# Side-chain changes in a nanobody modelled against an ABC transporter domain protein

The target is an ABC transporter domain-containing protein, of which the sequence below may represent a single domain. The site is a largely helical patch with adjoining loops, mixing nonpolar and charged side chains. The binder is a 120-residue nanobody. All structures here are computer models, and all binding effects are predicted from them rather than measured.

Target sequence: MAAEVLLEARGLSKEYSAGTRVVDDVSFTIARGETLGLVGESGSGKSTVARMLLRLIEPSAGSLQYNGIDLLAAGPLQLRSMRRRMQIVFQDPFAALNPRMRVREILAEPFRIHGESHSATEGRLAAMLHEVDLEPEALNRFPHEFSGGQRQRINIARALALKPEFVVLDEPVSALDVSVGAQVVNLLKELQRTYGLTYLFISHSMPLVRYLCDRVAVMRHGRIVEIGNCVEVCDSPTHEYTRGLIAATPEIPHSISPNPM

Starting binder: QVQLQESGGGLVQAGGSLRLSCAASGRTSRIIAIAWFRQTPGKEREFVAAIFLDKGSKLYADSVKGRLTISRGNAKNTVSLQMNVLKPDDTAVYYCAAIEPGIGGEYAYWGQGTQVTVSS

Structure prediction before any mutation:
Amino acid sequence: MAAEVLLEARGLSKEYSAGTRVVDDVSFTIARGETLGLVGESGSGKSTVARMLLRLIEPSAGSLQYNGIDLLAAGPLQLRSMRRRMQIVFQDPFAALNPRMRVREILAEPFRIHGESHSATEGRLAAMLHEVDLEPEALNRFPHEFSGGQRQRINIARALALKPEFVVLDEPVSALDVSVGAQVVNLLKELQRTYGLTYLFISHSMPLVRYLCDRVAVMRHGRIVEIGNCVEVCDSPTHEYTRGLIAATPEIPHSISPNPM
Amino acid sequence: QVQLQESGGGLVQAGGSLRLSCAASGRTSRIIAIAWFRQTPGKEREFVAAIFLDKGSKLYADSVKGRLTISRGNAKNTVSLQMNVLKPDDTAVYYCAAIEPGIGGEYAYWGQGTQVTVSS
């Protein structure tokens, strides 16, 4: 059976000043249940692409369909419905959580925004924490009482509150040490398997991309220079920029590497 | 397909005690938590307490802290709610509910309820 396309971008572009495009003619699809990696150096346009997919930034050109619906033509009611199904997990967990709110309030926020505050019971909020391997006692604590990894788990729980189909993961572990980041990536992989989530995974880390992603798109100067099966792109890149990204990645000692192909 | 059955409700004088029980049957292997709710006529259902079955973690509503204790029962897949120093305001229908794994922590199954009446 052919994979169902959840999101399709065609010729997506963004221009902030005349003659200069931050994103230039970007096209790709994401299948339901897939993880597409989006990689490149800082300033390559990755975050701008992500924000256009969520209609947080208006594209200057191109088309965007989500679940067969033209996302760029969507009115306010459709956008509200789409925003329930599409979520983002940002890079900096310290900046993402309101420090003046207890975890219970942070997790209840999506329900309040969508007029469903009655659904945000203590038991439900505790179950949301359980899904990200945190204890229910955390509901009474403030963000500063948690490590960076724990804050990111709280942020993930909030992003999943309304049962989204599509989640943008914008450098979700870049501020964490390697071992803690690996635990968060493993959580995201398990959540995807269990609940059929679709991810756009933005990262500059080729090892994480190889671990988590089904396909990868490599961005440079606002364009996709290479896209394809993640293993093939990582092991047999066709673009010199991609080879450079892979070559700059620290190698894992041979004795602990996965079986090389 | 999980069935939940509450028991132990009844009439009790203020200051008294009751022990409610919730028995889960059917395909119970996916249940991660059992919770108690209560409802008085004309009001929304109120969370009372929950227990997570993997580690025994417990959570209580502020309105009942110090007076109610949730615990595992002796029988497989049972949960008890010990209710002490009961007040007339505790009069309600008490429901147990079960959570299966899922995004957003939704309660998948509900019992039919047991009446607790506290006389003044």

Numbering is sequential along each chain and follows no antibody scheme. In the starting model, the binder's CDR2 meets target His130, Glu135 and Pro136, while CDR3 reaches from target Arg124 to Lys163 and Tyr195. Each variant is built on and compared with the baseline, the best design so far.

## F52V and G104W

If the binder takes on F52V and G104W, its engagement with the target will likely be impaired. In the baseline, CDR2 Phe52 rests on target Ala126, Ala127, His130 and Pro136, and the backbone of CDR3 Gly104 hydrogen-bonds to target Arg124. The variant has no reliable pose. Valine offers less surface and tryptophan may crowd the loop, but their effects cannot be separated.

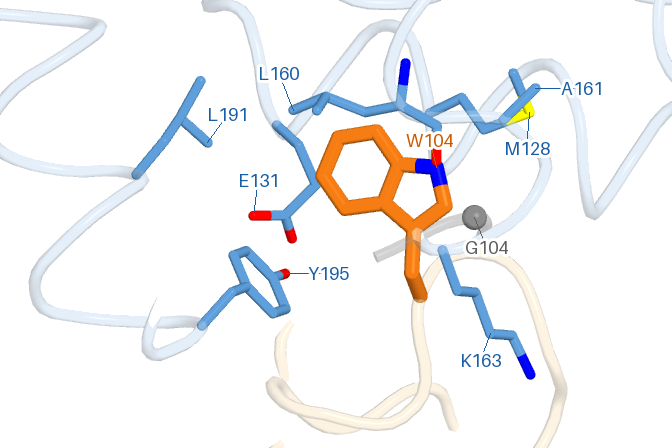
G104W near target Met128, Glu131 and Tyr195, with the old side chain gray, the new one orange and target residues blue. Dashes in these pictures mark polar contacts in a single prediction; the description keeps to bonds found in a majority of the models.

## I103N and G104P

The predicted verdict on I103N with G104P is that binding worsens. CDR3 Ile103 lies against target Leu160, Lys163, Tyr195 and Leu197. The changes make that side chain polar and stiffen the backbone beside it, and the model cannot place the resulting binder with confidence.

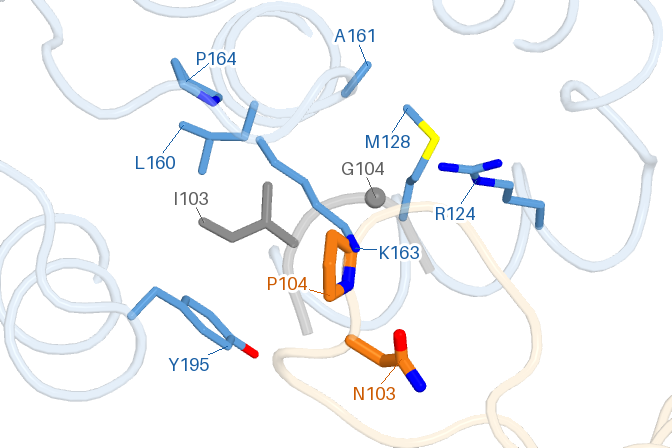
I103N and G104P, with the variant laid onto the earlier design's pose near target Arg124, Lys163 and Tyr195.

## I103L and G104I

For the I103L and G104I variant, the computed result is a loss relative to the baseline. Leucine keeps binder position 103 nonpolar, while isoleucine puts a branched side chain where glycine approached target Arg124. No dependable complex emerges. Crowding at 104 is plausible, though neither change is isolated.

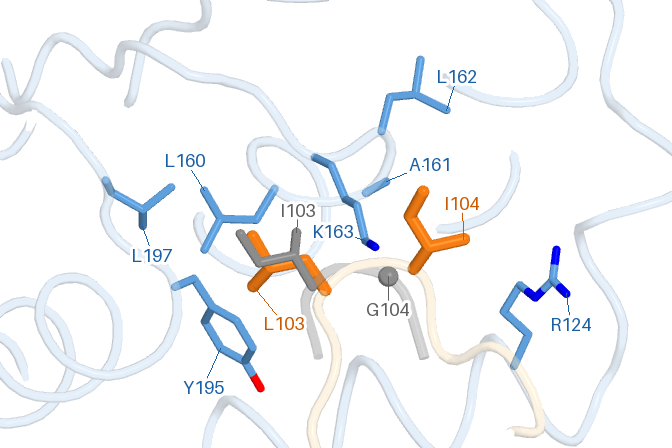
I103L and G104I near target Arg124, Leu160, Lys163 and Tyr195.

## G105L

Once G105L is adopted, the binder is expected to hold the target more loosely. CDR3 Gly105 only grazes target Arg124, Ala127 and Met128, and with leucine the pose becomes uncertain. This single change suggests that a side chain so long fits poorly against the helix.

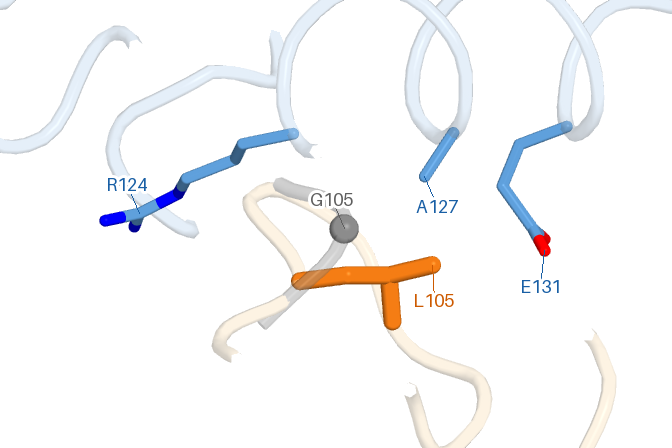
G105L beside target Arg124, Ala127 and Glu131.

## K58R and Y107R

Together, K58R and Y107R reduce predicted binding. CDR2 Lys58 has only marginal contact with target Glu137, whereas CDR3 Tyr107 covers target Gly123 and Arg124 and hydrogen-bonds to the Arg124 backbone. The variant finds no convincing placement. Exchanging that ring for a positive charge beside a target arginine is a possible cause, although K58R may contribute.

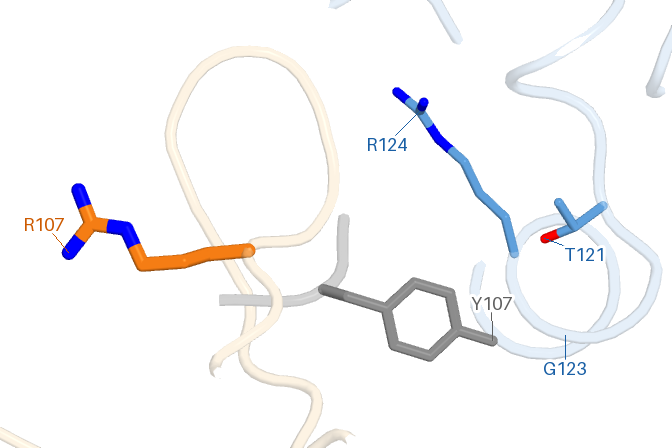
Y107R, with the variant laid onto the earlier design's pose near target Thr121, Gly123 and Arg124.

## P101E and E106R

With P101E and E106R, engagement with the target will likely be impaired. In CDR3, Pro101 brushes target Glu131 and Tyr195, and Glu106 forms a salt bridge with target Lys163. The modelled interface is no longer well defined. Each change places like charges near one another, so repulsion could arise from either.

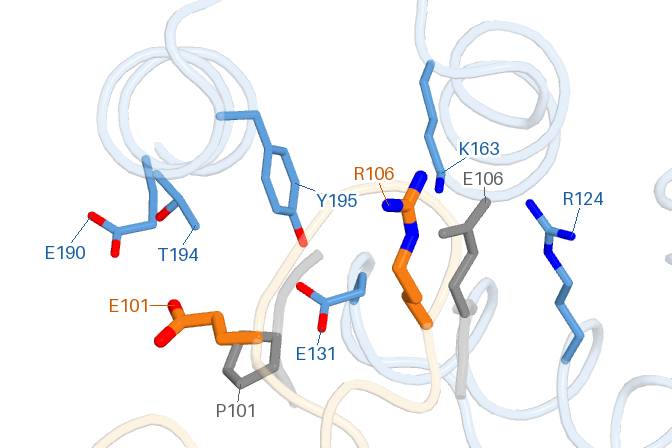
E106R and P101E near target Arg124, Glu131, Lys163 and Tyr195.

## G104P on the starting design

The verdict for G104P alone is that predicted binding holds about steady. Binder position 104 trades its backbone hydrogen bond to target Arg124 for ring packing against target Phe111, Arg124, Met128 and Ala161. Binder Leu59, Ile99 and Ile103 also gain contacts.

However, binder Lys55 loses its salt bridge to target Glu135, Gly102 its hydrogen bond to target Glu131, and Phe47 its contact with target Gly123. Gains and losses appear to cancel, and the starting design remains the baseline.

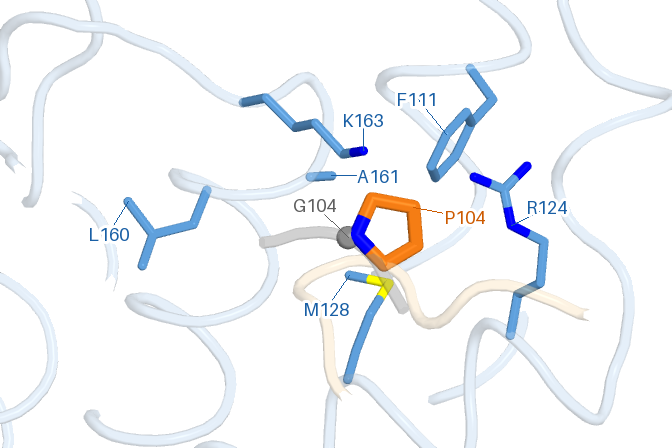
G104P among target Phe111, Arg124, Met128 and Ala161.

## G102D and E106F

Modelling the G102D and E106F variant gives a loss in binding relative to the baseline. The backbone of CDR3 Gly102 hydrogen-bonds to target Glu131 and Tyr195, so aspartate brings an acid close to another acid. Phenylalanine at binder position 106 cannot keep the salt bridge to target Lys163. Either could account for the lack of a trustworthy pose.

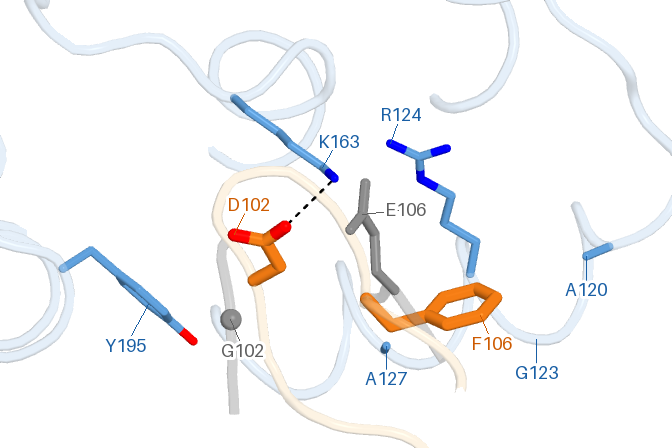
E106F and G102D near target Arg124, Lys163 and Tyr195.

## F52I and I103N

Once F52I and I103N are adopted, the binder is predicted to grip the target more tightly. Binder Ile52 keeps only target His130 from the phenylalanine's partners. Asn103 gives up the isoleucine's packing and hydrogen-bonds to target Lys163, whose amino group suits an amide oxygen.

The hydrogen bond to target Tyr195 moves from the backbone of binder Gly102 to that of Gly104, and binder Glu106 stops packing against target Lys163. With less packing overall, the contacts explain the gain only partly, and neither change can claim it alone. Both enter the baseline.

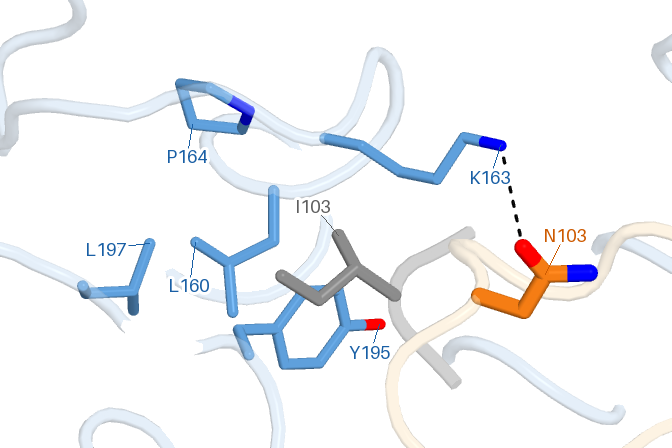
I103N near target Leu160, Lys163 and Tyr195.

## A33L and G105T

The effect of A33L with G105T is to boost computed binding. CDR1 Ala33 has no consistent target contact, but leucine reaches target Gly123. CDR3 Thr105 turns a glancing approach into packing on target Ala127 and Met128, with a backbone hydrogen bond to target Arg124. Threonine may be compact enough to fit where leucine did not, though the surrounding sequence also differs.

Binder Ile32, Ile52 and Ile99 gain packing, while positions 102, 103 and 104 lose hydrogen bonds. The pair is carried forward, with the credit undivided.

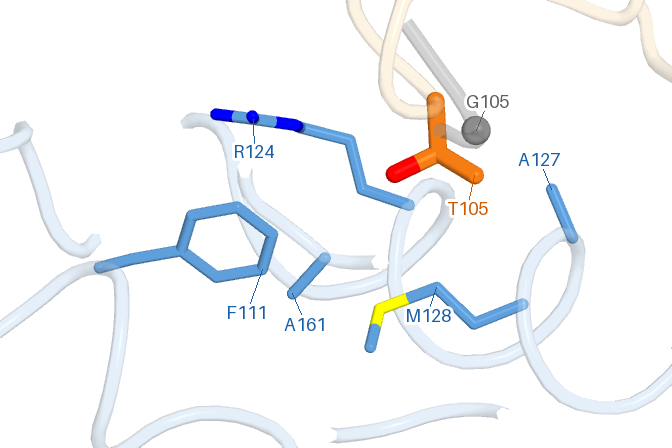
G105T beside target Arg124, Ala127 and Met128.

## D54N and T105W

If the binder takes on D54N and T105W, its engagement will likely be severely impaired. CDR2 Asp54 touches and hydrogen-bonds to target His130, and asparagine removes its charge. Tryptophan is far larger than the threonine seated on target Ala127 and Met128. The variant cannot be positioned reliably. Crowding at 105 would agree with G105L, but D54N may share responsibility.

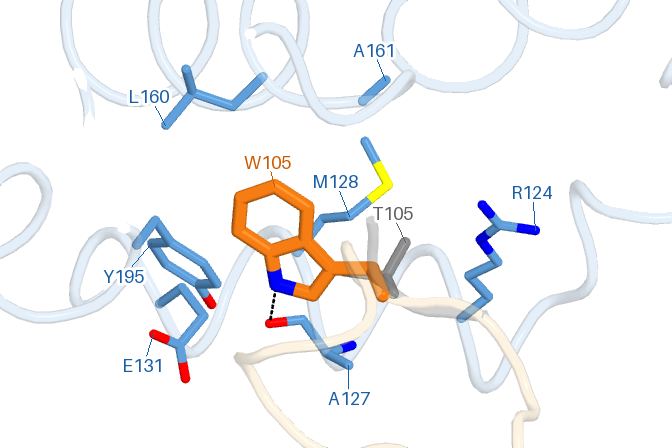
T105W near target Arg124, Ala127, Met128 and Glu131.

## G104P on the current baseline

The verdict on G104P in this background is a large predicted improvement. Binder Gly104 now makes only faint contacts. With proline the pose shifts, and the ring settles against target Ala127, Met128, Glu131 and Tyr195.

Binder Gly102 and Asn103 regain their hydrogen bonds to target Glu131 and Lys163, respectively, and framework Phe37 meets target Glu122. Binder Leu33 leaves target Gly123, Ile99 leaves Arg124, and Thr105 leaves Ala127.

Proline probably adds compact packing while restraining the loop, but only with suitable neighbors: it was neutral in the starting design and unfavorable with I103N alone. This variant becomes the baseline.

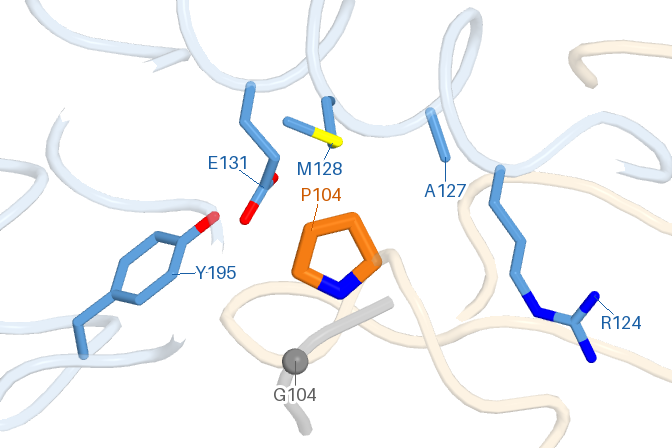
G104P against target Ala127, Met128, Glu131 and Tyr195, with the old binder laid onto the new pose.

## L59Y

For L59Y, the computed result is a large loss in binding relative to the baseline. CDR2 Leu59 skims target Gly123, Ala126 and Pro136. Tyrosine packs on the latter two, and binder Leu33 regains target Gly123. These added contacts do not explain the loss, and leucine stays.

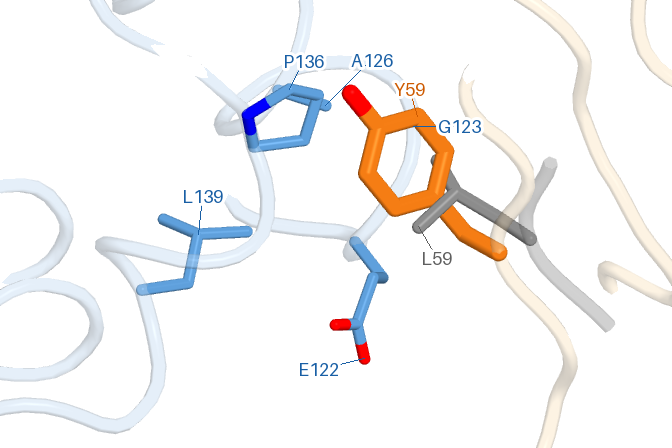
L59Y near target Gly123, Ala126 and Pro136.

## P104R

With P104R in place, the binder is expected to bind far more loosely. Arginine replaces the ring nestled against target Ala127, Met128, Glu131 and Tyr195, and no credible pose results. Its length, charge and loss of backbone restraint probably outweigh any attraction to target Glu131.

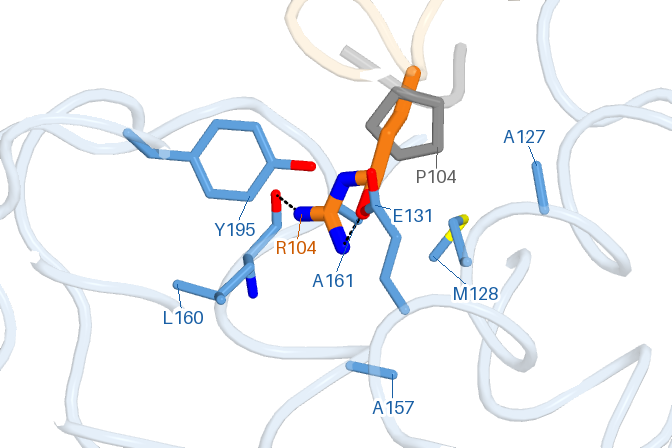
P104R near target Ala127, Met128, Glu131 and Tyr195.

## What the predictions favor

The best design carries A33L, F52I, I103N, G104P and G105T. It is predicted to bind far better than the starting design, with a confidently modelled interface.

Final binder: QVQLQESGGGLVQAGGSLRLSCAASGRTSRIILIAWFRQTPGKEREFVAAIILDKGSKLYADSVKGRLTISRGNAKNTVSLQMNVLKPDDTAVYYCAAIEPGNPTEYAYWGQGTQVTVSS

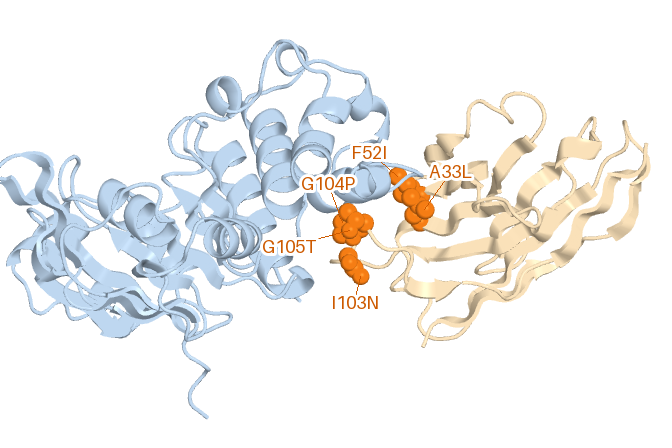
The whole final complex, with the target pale blue, the binder pale orange and side chains that differ from the start as orange spheres.

The predictions favor a compact CDR3 against the target helix bearing Arg124, Ala127, Met128 and Glu131. Binder Pro104 has the clearest support, provided the other four changes accompany it. Around it, Gly102 offers its backbone to target Glu131, Asn103 offers an amide to target Lys163, and the small Thr105 touches target Phe111 and bonds through its backbone to target Arg124. Binder Ile99, Pro101 and Tyr107 pack on target Ala127, Thr194 and Arg124, respectively.

Outside CDR3, the favored design sets nonpolar Ile32 and Ile52 against target His130, with Asp54 and Ser57 hydrogen-bonding to target His130 and Glu135. Framework Phe37 and Phe47 cover target Glu122.

Single changes argue against binder Arg104, Leu105 and Tyr59. Paired changes suggest, less firmly, avoiding other bulky residues at 104 and 105, acids at 101 and 102, and arginine at 106 and 107.